Researcher: The starting design is a 90-residue minibinder: MSEEEKLEEIRRRFREIIRLHIRLYRKLRKILSEEEIKKLFKEIDKEQGVYVERFIPGEEEAINFFMKDEKIDEYEEALEKALKKAEESQ
Its target is a bacterial HesB/YadR/YfhF-family protein: MLTVTENAQSVVQGLTQGSPEESAGLRIAADDGQFAVTVVAAPQPDDVVVVAGNANVYVAGEVAPALEGQTLDAAETPDGVGFTLAQQA
How do they fit together?

Modeller: The binder's first helix lies across target residues D73 to T84, with its R11 and R26 forming salt bridges to target D73 and D79. A short binder strand pairs with the backbone of target F83 and L85, setting binder F66 among hydrophobic side chains. All structures and binding outcomes here are computed rather than measured.

Researcher: Binder F66 touches target I28, F35, V37, L72, F83 and L85, binder M67 makes the strand pairing, and binder K68 grazes target F35 and L85. Is binding gained or reduced with F66→M, M67→I and K68→P?

Modeller: Reduced, in the prediction, with no reliable pose. Losing the aromatic ring or putting proline in the strand could be responsible.

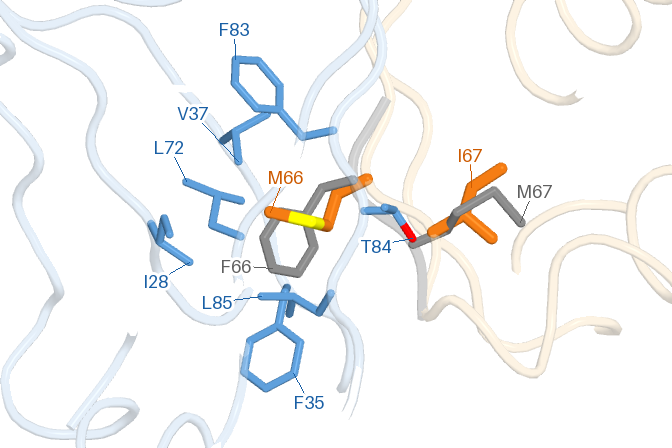
F66→M and M67→I near target F35, F83 and L85, with old side chains gray, new ones orange and target residues blue. The close-ups each come from a single predicted structure, whose polar contacts are dashed; a bond that most other predictions lack is treated as absent in the text.

Researcher: Binder E3 brushes target Q88 and A89, binder L7 rests on target D73, and binder I63 shares a backbone hydrogen bond with target V81. With E3→Q, L7→K and I63→M, would the complex be more or less stable?

Modeller: Much less stable, as modelled. The placement is uncertain, and this candidate cannot separate the three effects.

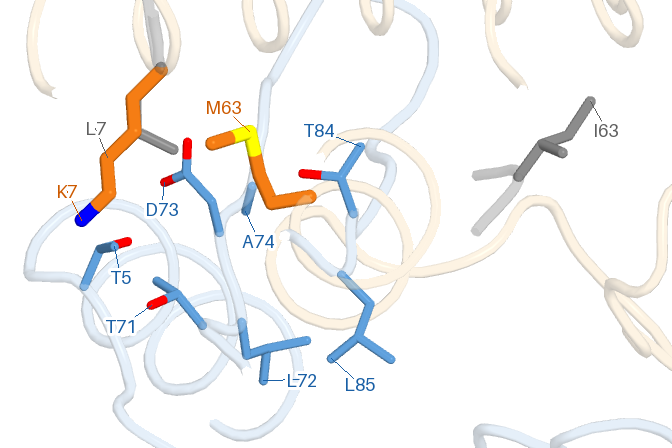
I63→M and L7→K, overlaid on the earlier pose, with target L72, D73 and T84.

Researcher: Is L7→R alone, replacing that leucine against target D73, an upgrade?

Modeller: No, a large predicted downgrade, without a dependable pose. Both candidates with a positive charge here fare badly despite the nearby aspartate, suggesting that leucine's nonpolar packing matters more.

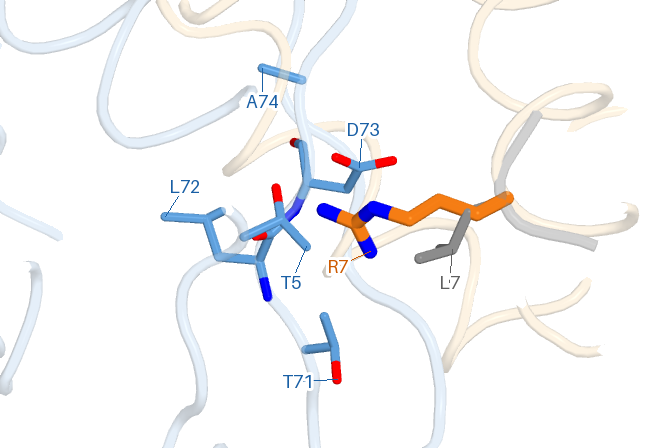
L7→R, overlaid on the earlier pose, near target T5 and D73.

Researcher: Binder R11 touches target N7 and A75 besides bridging to D73. Binder K42 has no steady partner, and binder A62 skims target D79. Is binding gained or reduced with R11→K, K42→N and A62→Y?

Modeller: Predicted binding is reduced, and the new contacts are unclear. Lysine may not reproduce arginine's reach, though the other substitutions could contribute.

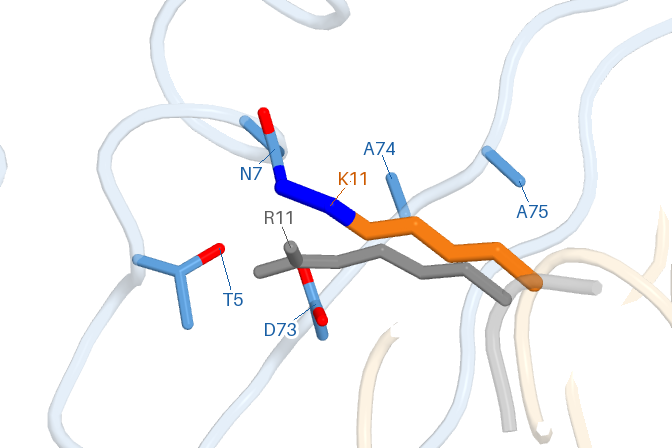
R11→K near target N7, D73 and A75.

Researcher: Binder F14 covers target A75, G82, F83 and T84. Would F14→R make the complex more or less stable?

Modeller: Less stable, by the prediction. The arginine touches target T84 and forms a salt bridge with D73, but the binder shifts and its R11 loses packing against target D73 and A75. The new charge pair probably cannot repay the lost nonpolar cover.

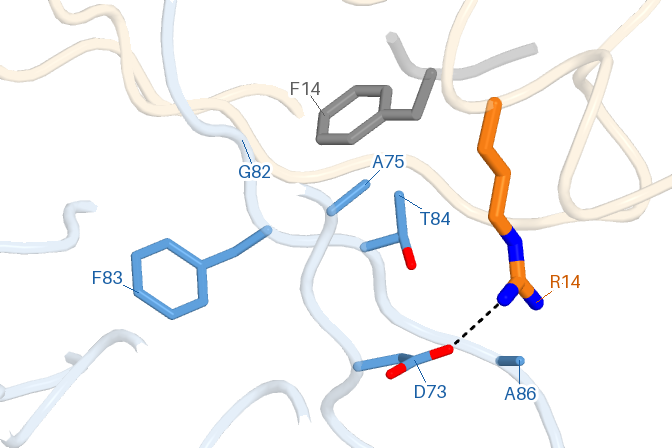
F14→R near target D73, A75 and T84.

Researcher: Binder I18 lies against target T77, G80 and V81, binder I63 bonds to target V81, and binder F66 fills the hydrophobic pocket. Is I18→V with I63→F and F66→E an upgrade?

Modeller: No, a steep computed downgrade, with no settled pose. Burying glutamate in that pocket is a plausible cause, though it is not isolated.

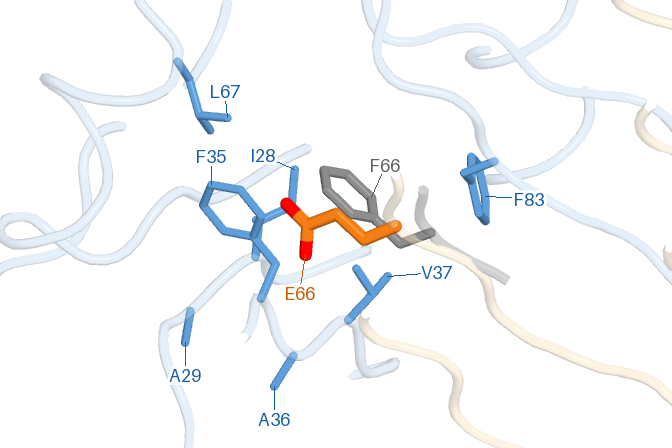
F66→E, overlaid on the earlier pose, near target I28, F35, V37 and F83.

Researcher: Binder N64, in a loop, leans on target V81. Is binding gained or reduced with N64→P?

Modeller: Neither; predicted binding is about unchanged. Proline only grazes target V81 and G82, binder I63 loses its backbone bond, and binder F66 loses touch with target I28. A stiffer loop might compensate, but the substitution is not kept.

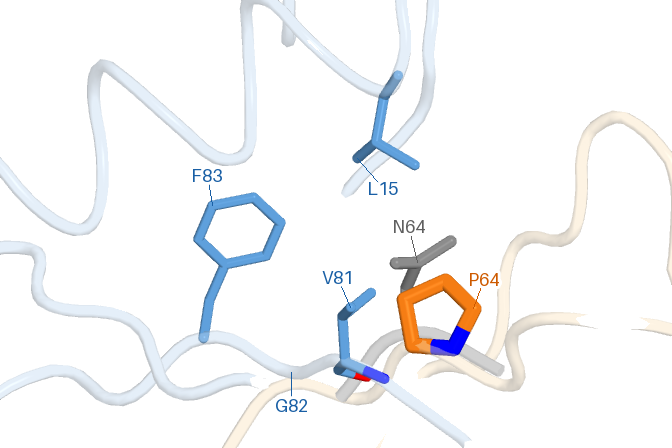
N64→P near target V81 and G82.

Researcher: If I18→M went in, where isoleucine meets target T77, G80 and V81, would the complex be more or less stable?

Modeller: About equally stable, as modelled, so isoleucine stays. Methionine touches target A75, T77 and V81, apparently trading one nonpolar fit for a comparable one.

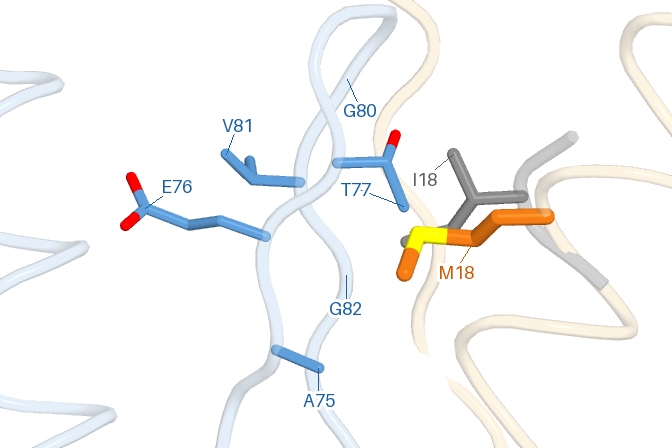
I18→M near target A75, T77 and V81.

Researcher: Binder R26 pairs with target D79. Is R26→H an upgrade?

Modeller: No, a predicted downgrade, with the pose left uncertain. Histidine is shorter and mostly neutral, so it probably cannot sustain the salt bridge.

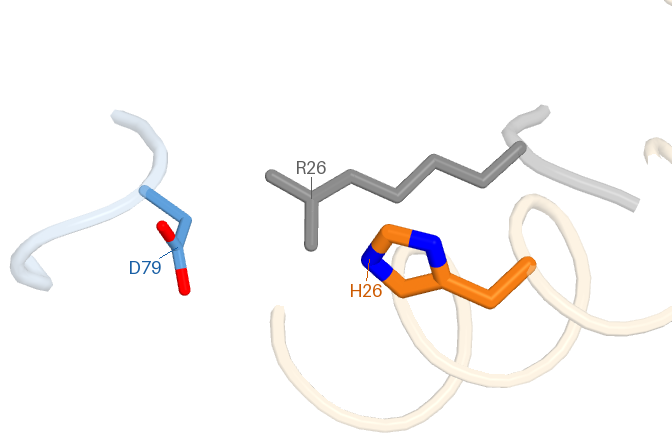
R26→H near target D79.

Researcher: Binder K46, on the second helix, just reaches target D32 and Q34. Is binding gained or reduced with K46→E?

Modeller: Reduced, the prediction says. No trustworthy contacts emerge, but glutamate might be repelled by target D32.

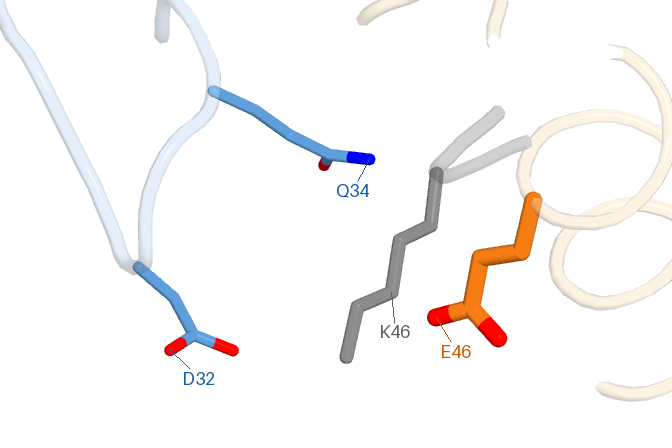
K46→E near target D32 and Q34.

Researcher: Binder R15 touches target T77, and binder I63 bonds to target V81. Binder D69 pairs with the backbone of target L85 and touches A86. Would R15→L, I63→D and D69→I leave the complex more or less stable?

Modeller: Far less stable, as computed, with no clear placement. A charge in the loop beside hydrophobic target residues may be costly, but any of the three could matter.

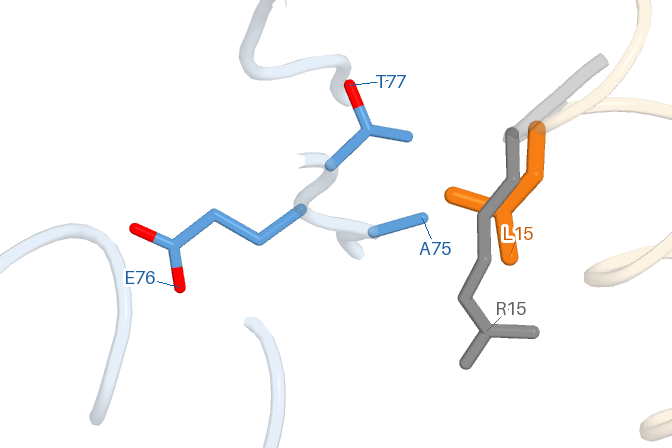
R15→L near target E76 and T77.

Researcher: So the start remains the best design so far. Is D69→A, in the third helix beside target L85 and A86, an upgrade?

Modeller: Yes, a predicted upgrade, and it is carried forward. Alanine keeps both the backbone bond and the packing, so the contacts don't explain the gain. Shedding a charge at the interface may help.

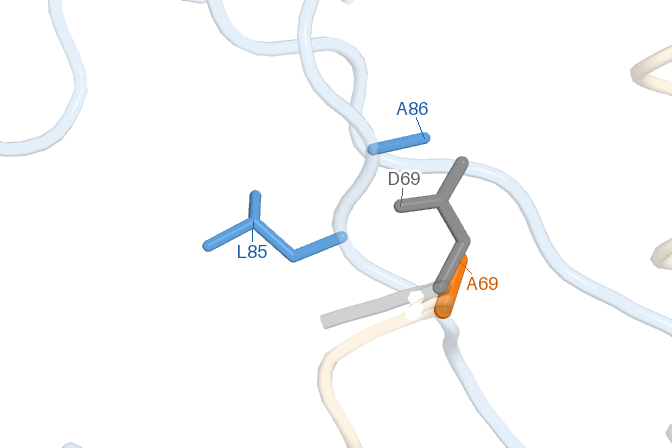
D69→A near target L85 and A86.

Researcher: Now binder F14 touches target G82, F83 and T84, binder I22 touches target D79, and binder D45 brushes target Q34. Is binding gained or reduced with F14→M, I22→A and D45→G?

Modeller: Gained, by a wide predicted margin, and all three are kept. Methionine also reaches target A74 and A75, while alanine and glycine retain the old contacts. Binder K46 gains a salt bridge to target D32. A flexible side chain may follow the target's strands better, but the credit belongs to the group.

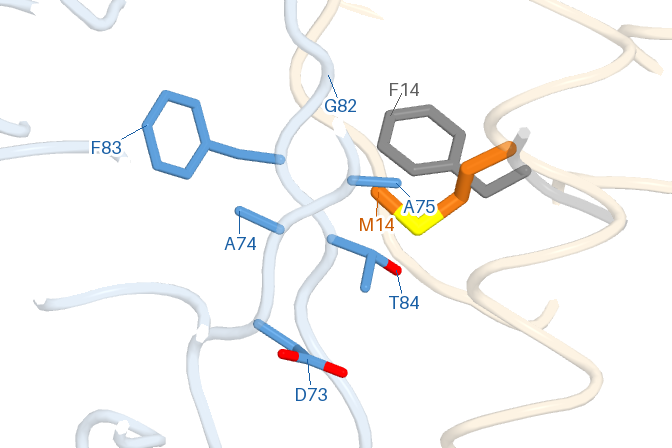
F14→M near target A74, A75, G82, F83 and T84.

Researcher: Binder E3 only skims target Q87 and A89, as binder A62 does target L15 and V81, and binder K68 target F35 and L85. With E3→Y, A62→V and K68→W, would the complex be more or less stable?

Modeller: More stable in the prediction, making this the best design so far. Tyrosine hydrogen-bonds to target T71 and the Q87 backbone and lies against Q88 and A89. Tryptophan covers target F35, Q70 and L85, while valine grazes target L15. The rings plausibly turn glancing contacts into real packing, though neither is tested alone.

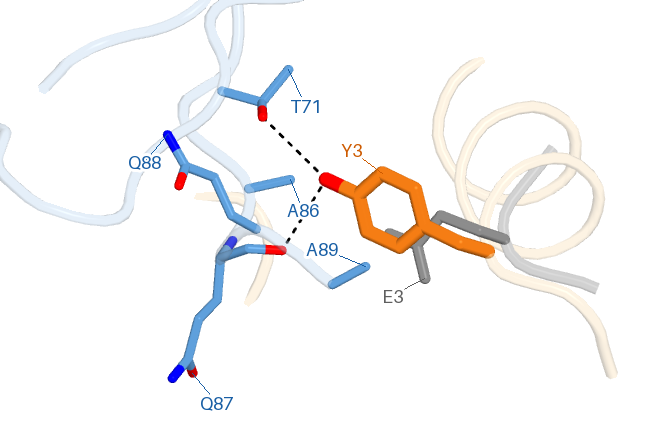
E3→Y near target T71, Q87, Q88 and A89.

Researcher: Binder I10 grazes target T84 and A86, and binder R11 touches target N7 and bridges to D73. Binder N64 rests on target G80 and hydrogen-bonds to V81. Is I10→T with R11→H and N64→H an upgrade?

Modeller: No, a large modelled downgrade. Threonine skims target T84, and binder H64 bonds to the backbone of target D79 and V81. Binder H11 hydrogen-bonds to target N7, D73 and A74, but the salt bridge disappears, as do binder Y3's hydrogen bonds. Those losses may outweigh the new bonds.

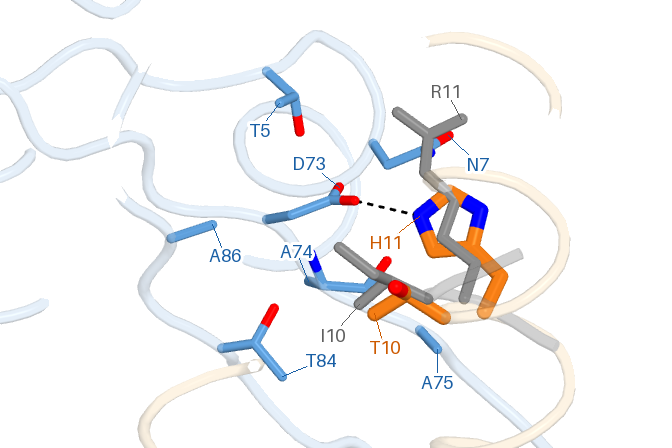
R11→H and I10→T near target N7, D73, A74 and T84.

Researcher: Binder F66 still sits in the pocket lined by target F35, L72, F83 and their neighbors. Is binding gained or reduced with F66→M alone?

Modeller: Sharply reduced, as predicted, with no reliable pose. Methionine is hydrophobic too, so the pocket probably needs the ring's bulk and shape.

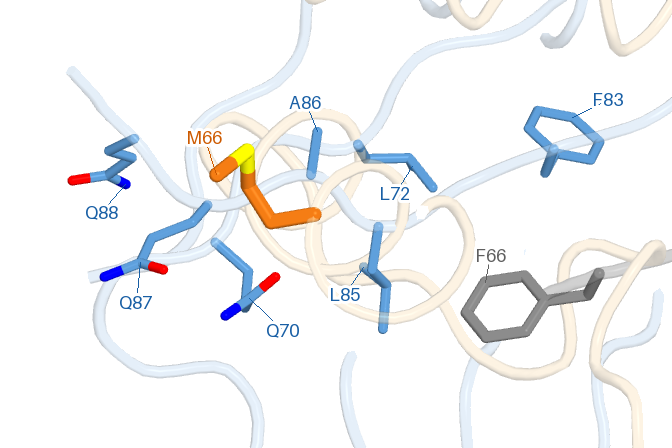
F66→M, overlaid on the earlier pose, near target L72, F83 and L85.

Researcher: Binder M14 spans target A74, A75 and G82 to T84. Would M14→Y make the complex more or less stable?

Modeller: Much less stable, as computed. Tyrosine bonds to the backbone of target F83 but loses A74 and A75, and binder Y51 lets go of target V37. A rigid, polar-tipped ring seems to fit this surface poorly.

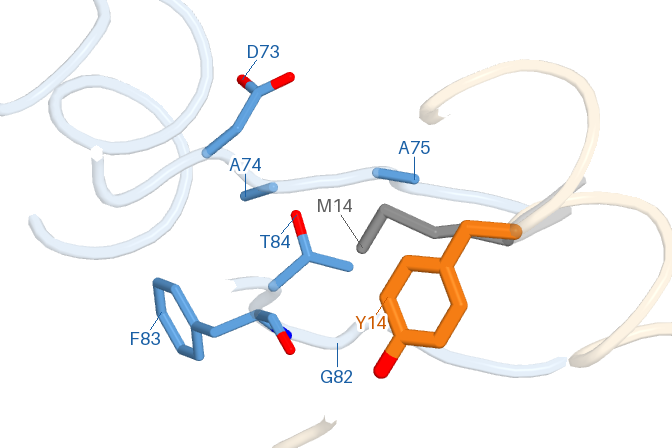
M14→Y near target A74, A75 and F83.

Researcher: Which design is best overall?

Modeller: The one carrying E3→Y, F14→M, I22→A, D45→G, A62→V, K68→W and D69→A. It has a confidently modelled interface and is predicted to bind far better than the start: MSYEEKLEEIRRRMREIIRLHARLYRKLRKILSEEEIKKLFKEIGKEQGVYVERFIPGEEEVINFFMWAEKIDEYEEALEKALKKAEESQ

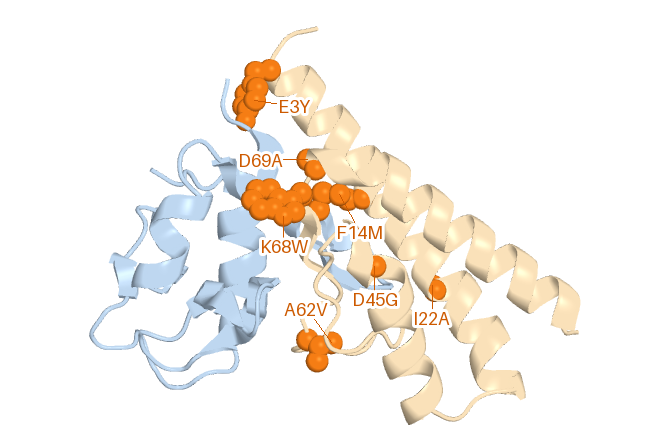
The final complex, with the target pale blue, the binder pale orange and the substituted side chains as orange spheres.

Researcher: What does this target want from a binder?

Modeller: The predictions favor a binder strand paired with target F83 and L85, with phenylalanine at binder position 66 filling the pocket and a small, neutral alanine at 69. Along the binder's first helix, they favor leucine at 7, flexible nonpolar methionine at 14, isoleucine or methionine at 18, and arginines at 11 and 26 facing target D73 and D79. Aromatic residues at binder positions 3 and 68 appear to extend the interface, though they, like position 11, are judged only in combinations. On the binder, the predictions argue against positive charge at 7, arginine or tyrosine at 14, histidine at 26, glutamate at 46, and giving up the ring at 66.